The target is the flagellar protein FliJ from Bdellovibrionales: MKFKFSLEKLLNQRHIQVNLDRRNFAEKQNQYNIETEKLDEMIQLKNNVIANRYKQVAESRSWQNDVEQMNLFLTGHDLRIASQNKRLIELEKEVEFLRQILLKALTEARMVEKLKEKKKEAFIKEALATEQKELDEIVSMRNKPMNGNS

The starting design is a minibinder of 74 residues: DKEEALRELRKLLREYDRRLARLFKDAVRESRRRARESGDKDKAIKEVLKELEKKLNEEQKAFRKERRKIIRRA

A model of the two together, with the target as the first chain:
């Protein structure tokens, strides 16, 4: 009839914690994805400059200032790429840390959810047994023999 | 673990830089060789540039793939 779970407040708290941990994980994952896209763009720019430098050198033009400027750019850009890679490494650590926190919260909520299901099953079983007993009493009253003597 | 993954990523970047430096050096050398053999410097430059751009793109894709593998193993 009415099932009430004595640890419903705890279960709700566990669900709230899972939702918070899920948001924290998702936010950090998004930050990681954004920085990964920046790294890909930085590498593509490096490749474009290398191809342009090849063209200038292979053409053997008197463009020595342009090649020197490309080399200076690549030196500075390589430092930026190294810094971005270090940032990605740190973000990867943060994402994994938050993933483990989320996994722990999910496990803890699941344990309380399983207990609730077990208690609900026991409640339903007891309710059905009570209903059967009441039906048996009704049938017994209908079929109650007349105390005849025959 | 996490520290091993970080070391692998740094190693991957260094290897990528070395591969790109080799590609550039090989491209200049090959372009000059083809120009001498064919007598058509402009054609040699264009052909090798196209090949270099393709190889650079392949290296970027391989770098991205290897980075993902390292992350998944962590």
């Amino acid at each position: 009839m009415k099932f009430k779970f004595s640890l419903e407040k705890l279960l709700n708290q566990r669900h709230i914690q899972v939702n918070l941990d899920r948001r924290n994980f998702a936010e950090k994952q998004n930050q990681y994805n954004i920085e990964t896209e920046k790294l890909d763009e930085m590498i593509q720019l490096k490749n474009n400059v290398i191809a342009n430098r090849y063209k200038q050198v292979a053409e053997s033009r008197s463009w020595q200032n342009d090649v020197e400027q490309m080399n200076l750019f690549l030196t500075g850009h390589d430092l930026r790429i190294a810094s971005q890679n270090k940032r990605l490494i740190e973000l990867e650590k943060e994402v994994e840390f938050l993933r483990q926190i989320l996994l722990k919260a999910l496990t803890e909520a699941r344990m309380v959810e399983k207990l609730k299901e077990k208690k609900k099953e026991a409640f339903i079983k007891e309710a059905l047994a009570t209903e059967q007993k009441e039906l048996d009493e009704i049938v017994s009253m209908r079929n109650k023999p007349m105390n005849g003597n025959s | 673990d996490k520290e091993e993954a970080l070391r692998e990523l740094r190693k991957l970047l260094r290897e990528y830089d070395r591969r790109l430096a080799r590609l550039f050096k090989d491209a200049v050398r090959e372009s000059r060789r083809r120009a001498r053999e064919s007598g058509d410097k402009d054609k040699a430059i264009k052909e090798v540039l196209k090949e270099l751009e393709k190889k650079l793109n392949e290296e970027q894709k391989a770098f991205r793939k290897e980075r993902r593998k390292i992350i998944r193993r962590a």

The site is mostly helical, and the binder lays two helices along it. The target offers nonpolar side chains such as I43, I50, V57 and I89, the aromatic ring of Y54, and polar or charged groups such as D40, K46 and N47. All structures here are generated by a model, and every effect on binding is predicted from them rather than measured.

Each variant is made from the incumbent, the best design so far, and compared with it. Swaps are always in the binder.

We begin with Y to A at position 16 and Q to K at position 60. Both original residues lie against the target's I43 and hydrogen-bond to its N47, and Q60 also bonds to the target backbone at D40. The variant is expected to be a far weaker binder. It cannot be placed reliably on the target, plausibly because both partners of N47 change at once.

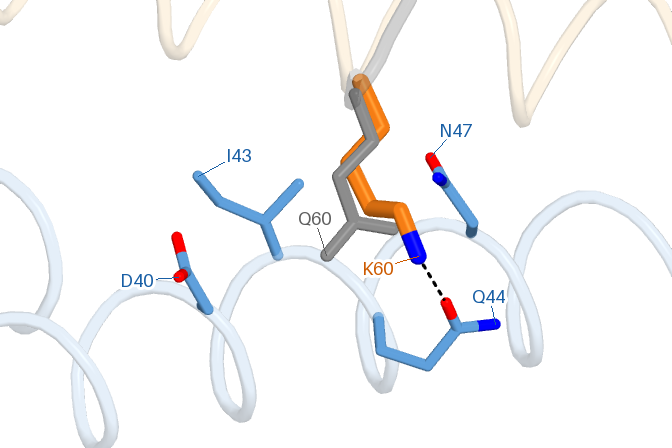
Q to K at position 60, with the old side chain gray, the new one orange, and target residues D40, I43, Q44 and N47 blue. In every panel, a dashed line is a polar contact in that particular model; the text goes by what most predictions agree on, which may be fewer bonds.

Next comes F to N at position 24, where the ring touches the target's I50, R53, Y54 and V57. A far weaker binder is expected, and no dependable binding arrangement emerges. A small polar amide probably cannot cover this largely nonpolar patch.

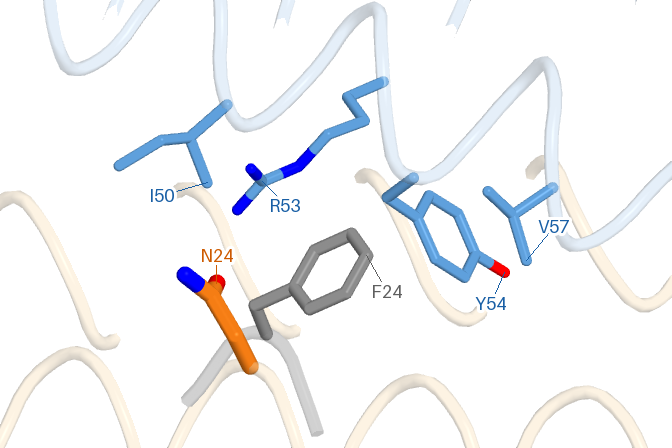
F to N at position 24, beside target residues I50, R53, Y54 and V57.

Now take A to I at position 27 with V to W at position 28. Both old residues rest on the target's Y54, and the valine also meets its V57. Expected binding is about the same, so the incumbent stays. The binder shifts: its I27 has no lasting contact, while its W28 meets the target's Y54 and A58. Gains and losses across the interface appear to cancel.

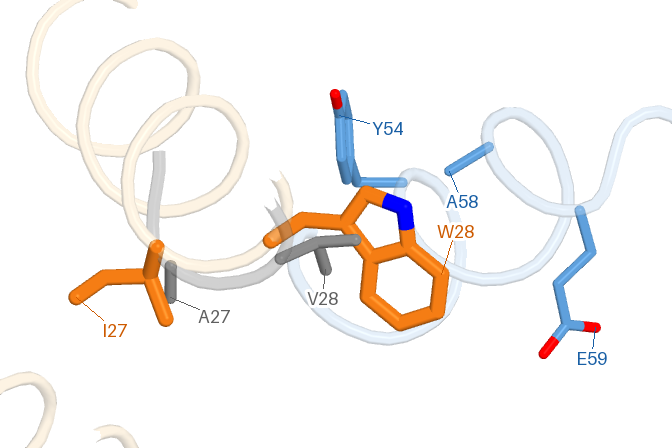
V to W at position 28 and A to I at position 27, with target residues Y54, A58 and E59.

Another variant pairs L to I at position 6 with L to E at position 20. The first leucine touches the target's I89, the second its K46 and I50. This is expected to be a much weaker binder, and its placement is uncertain. A carboxylate beside the nonpolar I50 is a likelier cause than the conservative swap, though neither is tested alone.

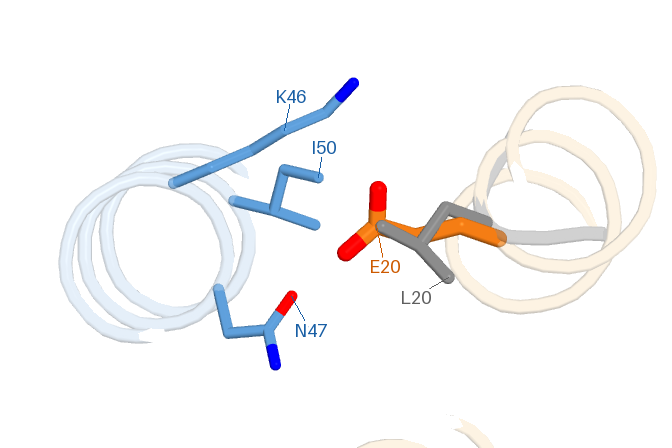
L to E at position 20, near target residues K46, N47 and I50.

L to D at position 20 replaces that same leucine, alongside R to Y at position 10, where the arginine has no stable target partner. Again the expectation is a far weaker binder, with no trustworthy model of the complex. The repeat suggests that position 20 tolerates negative charge poorly, despite the target's nearby K46.

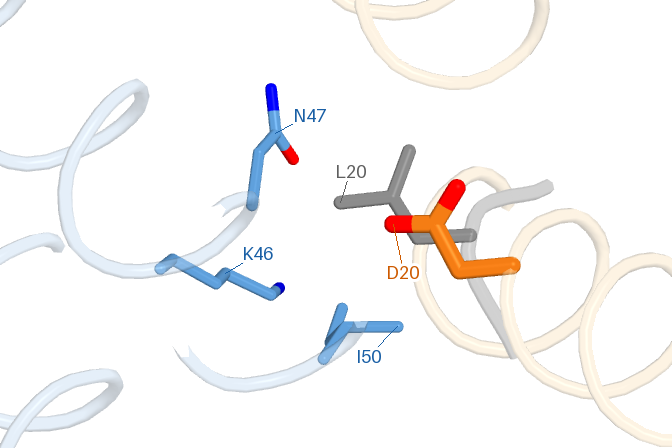
L to D at position 20, near target residues K46, N47 and I50.

On the second helix, consider V to L at position 48 and R to E at position 64. The valine sits against the target's Y54, and the arginine forms a salt bridge with its D40. Together the swaps are expected to give a far weaker binder. There is no reliable structure to inspect, but glutamate facing aspartate would turn attraction into repulsion, and the larger leucine may contribute.

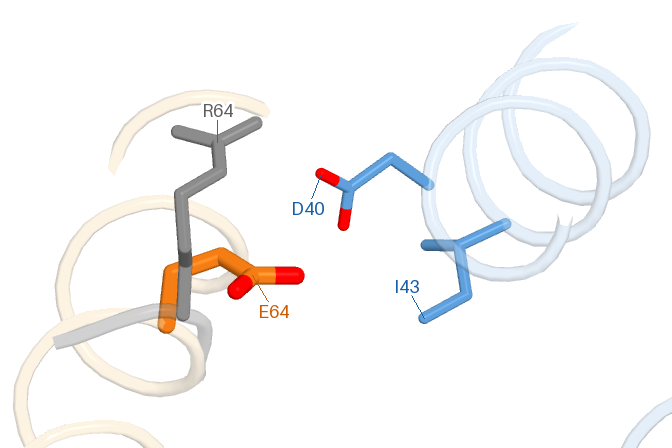
R to E at position 64, with target residues D40 and I43.

Y to V at position 16, with Q to K at position 60, revisits the pair that contacts the target's I43 and N47. We expect a much weaker binder. The complex is again poorly defined. Valine offers more nonpolar surface than alanine but cannot replace the tyrosine's hydrogen bond, although the lysine common to both variants could also be responsible.

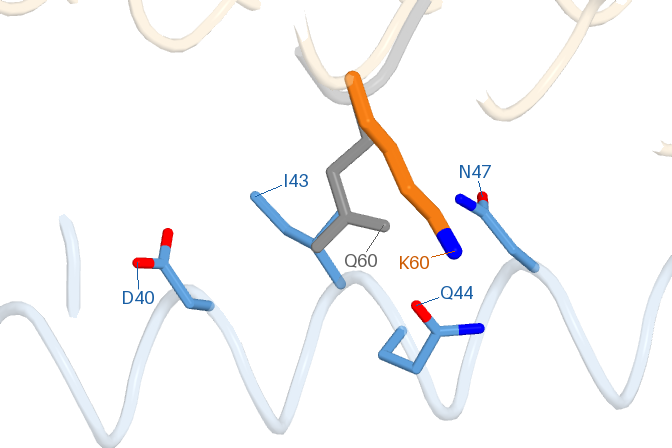
Q to K at position 60, among target residues D40, I43, Q44 and N47.

V to W at position 48 changes only the valine lying against the target's Y54. The result is expected to be a weaker binder. The tryptophan finds no steady partner, and the binder's L20, F24 and A27 lose contact with the target's I50, R53 and Y54, respectively. Its bulk probably disturbs the surrounding fit.

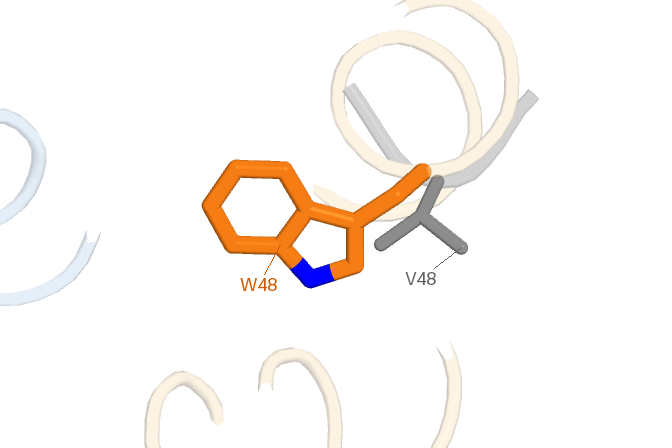
V to W at position 48, with the old binder laid onto the new pose.

Now combine R to I at position 32 with R to K at position 64. The first arginine only grazes the target's V57, while the second pairs with its D40. Binding is expected to be weaker. The lysine keeps the salt bridge, but the isoleucine makes no lasting contact, and other binder contacts with the target's Y54, V57 and E59 disappear. The trouble may therefore lie near position 32.

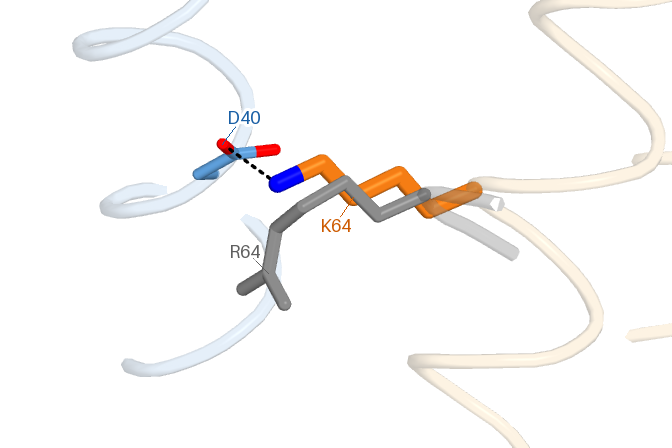
R to K at position 64, with target residue D40.

R to L at position 64 comes next, with I to E at position 71, whose isoleucine leans on the target's E92. This too is expected to be a weaker binder. It sits differently, and neither new residue holds on to the target. Losing the salt bridge to D40 and bringing an acid toward E92 are both plausible costs.

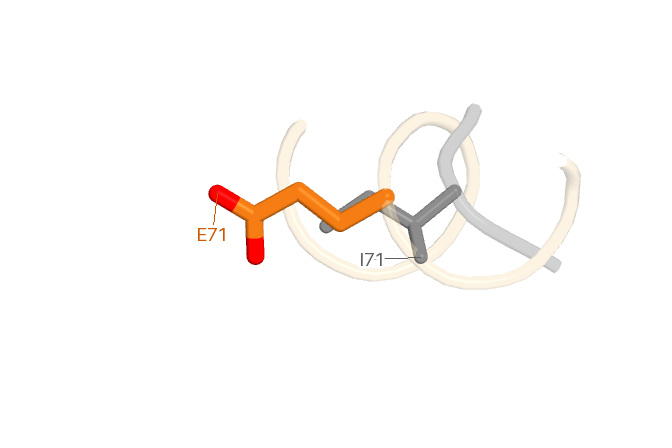
I to E at position 71, with the old binder laid onto the new pose.

K to L at position 41 replaces a lysine that lies along the target's E59 and hydrogen-bonds to its backbone. A weaker binder is expected. Leucine merely brushes the target's A58, and its inability to make that hydrogen bond probably matters.

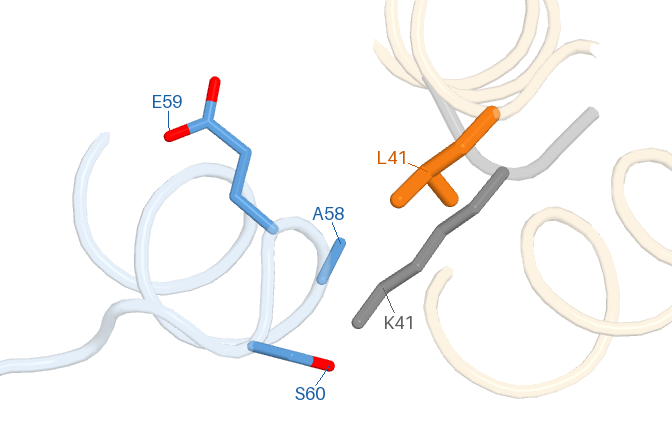
K to L at position 41, near target residues A58, E59 and S60.

V to I at position 28 adds one carbon to a side chain touching the target's Y54 and V57. The variant is expected to be a stronger binder and becomes the incumbent. Isoleucine keeps those contacts and reaches the target's A58, while the binder's I45 now settles against Y54. A modest enlargement seems to fill the available space without displacing the binder.

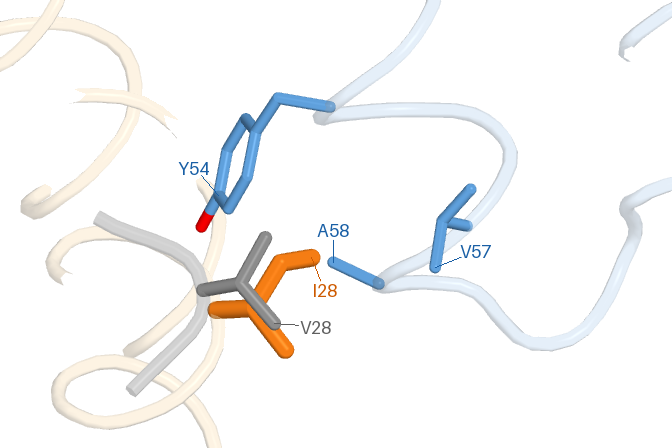
V to I at position 28, with target residues Y54, V57 and A58.

On this background come D to N at position 17 and A to L at position 21. The aspartate forms a salt bridge with the target's K46 but sits near its like-charged D78, and the alanine has no consistent contact. The expectation is a stronger binder, and both swaps are carried forward. Asparagine hydrogen-bonds to K46 and D78 and touches the target's L74, while leucine covers its M70, N71 and L74. Relief of repulsion and added nonpolar burial may both help, but their shares cannot be separated.

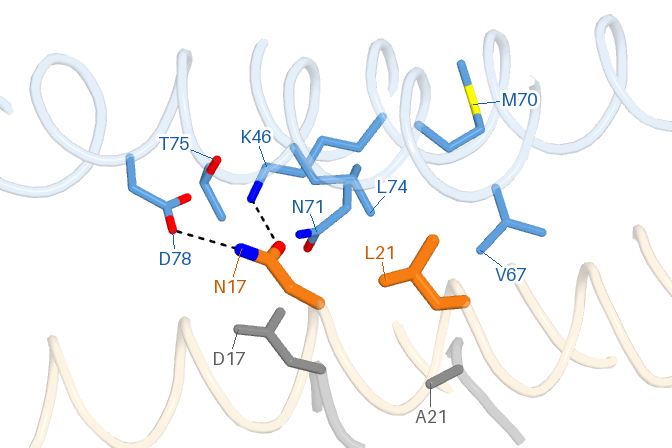
D to N at position 17 and A to L at position 21, with target residues including K46, M70, N71, L74 and D78.

L to R at position 21 changes that new leucine, together with I to Q at position 71, where isoleucine now touches the target's L88, I89 and E92. The pair is expected to make a weaker binder. Arginine has no stable contact, whereas glutamine stays against I89 and hydrogen-bonds to the target's Y32 and L88 backbone. Those bonds apparently do not repay the lost nonpolar packing.

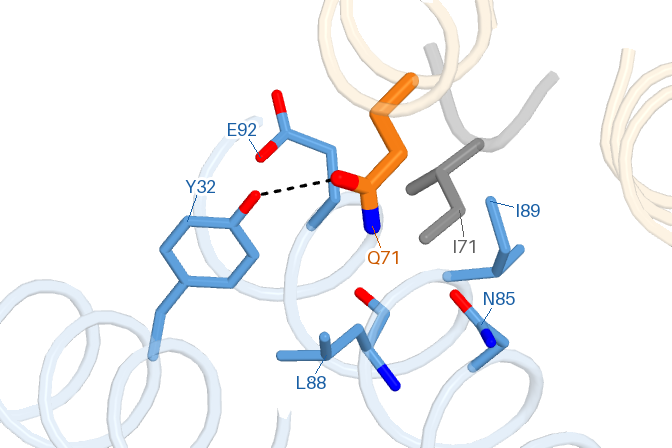
I to Q at position 71, with target residues Y32, N85, L88, I89 and E92.

Consider L to A at position 20 with N to D at position 57. The leucine now contacts the target's K46, I50 and L74, and the asparagine skims its N47. Expected binding is essentially unchanged, and the incumbent stays. Alanine only grazes I50, and aspartate remains at the fringe of N47. Unless the second swap compensates, the leucine's bulk is dispensable here, which points to charge as the earlier problem at position 20.

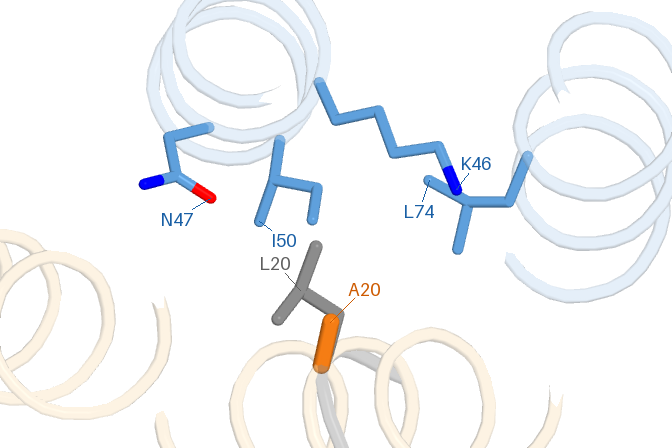
L to A at position 20, with target residues K46, N47, I50 and L74.

L to A at position 6 is paired with N to F at position 17. The leucine rests on the target's K86 and I89, and the asparagine links its K46 and D78. We expect a weaker binder. Alanine scarcely reaches I89, and phenylalanine lies against the target's K46 and L74 without the hydrogen bonds. Either loss could account for the result.

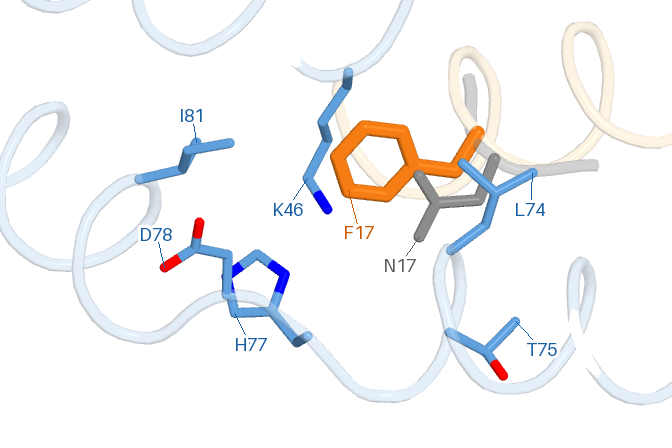
N to F at position 17, with target residues including K46, L74 and D78.

Take L to P at position 13 and L to Y at position 49. The first leucine touches the target's D78 and I81, the second its Y54 and K55. A far weaker binder is expected, with no credible placement on the target. Proline lacks the backbone hydrogen that a helix needs, making it the likelier cause, though tyrosine may also crowd its neighbours.

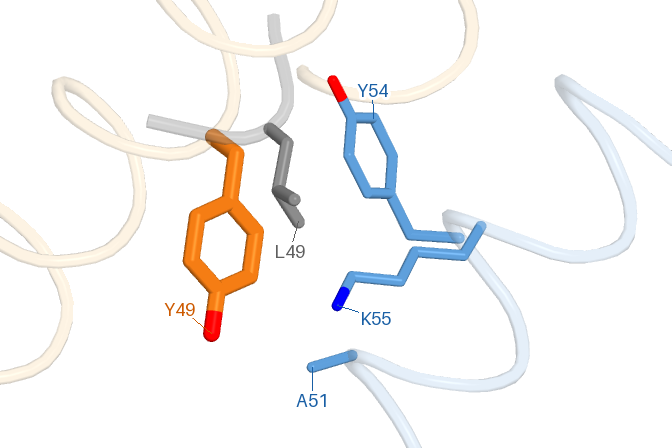
L to Y at position 49, near target residues A51, Y54 and K55.

F to M at position 24 replaces a ring that now touches the target's D66, V67 and M70 as well as I50, R53, Y54 and V57. The variant is expected to bind about as well as the incumbent and is not adopted. Methionine keeps these contacts except V57 and D66. Set beside the asparagine swap, this suggests that nonpolar bulk matters more here than aromaticity.

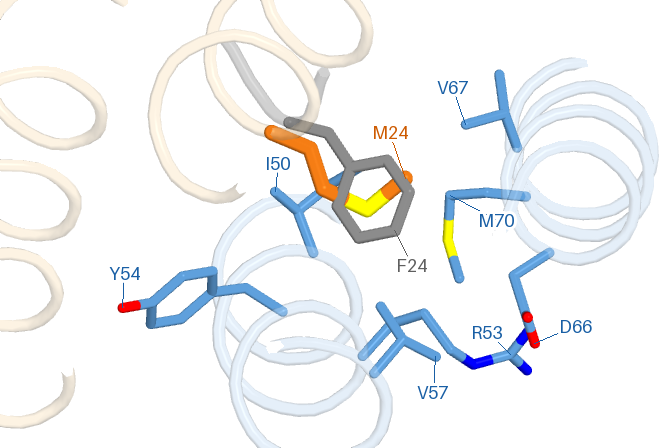
F to M at position 24, with target residues including I50, R53, Y54, V67 and M70.

The best design overall carries V to I at position 28, D to N at position 17 and A to L at position 21, and is expected to be a far stronger binder than the start. Its sequence is: DKEEALRELRKLLREYNRRLLRLFKDAIRESRRRARESGDKDKAIKEVLKELEKKLNEEQKAFRKERRKIIRRA

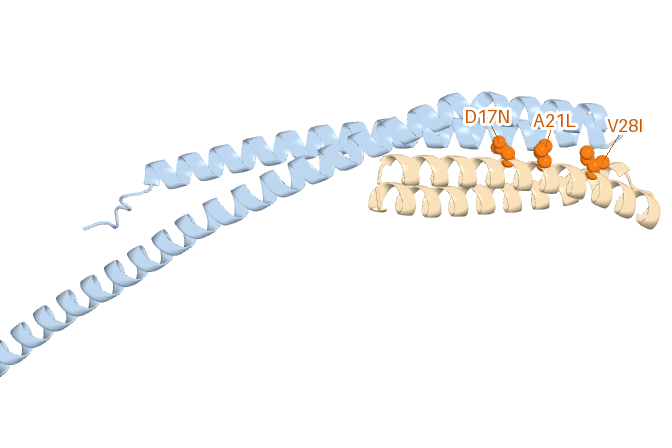
The final complex, with the target pale blue, the binder pale orange, and the side chains changed from the start as orange spheres.

For this target, the predictions favor a nonpolar face on the binder's first helix. That means phenylalanine or methionine at position 24 against the target's I50 and Y54, isoleucine at 28 near its V57, and leucine at 21 over its M70 and L74. Alongside that leucine, they favor a neutral hydrogen-bonding residue at 17, between the target's K46 and D78. They also favor keeping a compact valine at 48 and lysine at 41, although the lysine's contact is absent from the final model. On evidence from paired swaps only, they favor retaining the binder's Y16 and Q60 around the target's N47, its R64 opposite the target's D40, and nonpolar residues at 6, 13, 49 and 71.

The changes to avoid, by the same predictions, are a small polar residue at 24 and a bulky one at 48, and probably also acids at 20 or 64, arginine at 21, and proline within the first helix.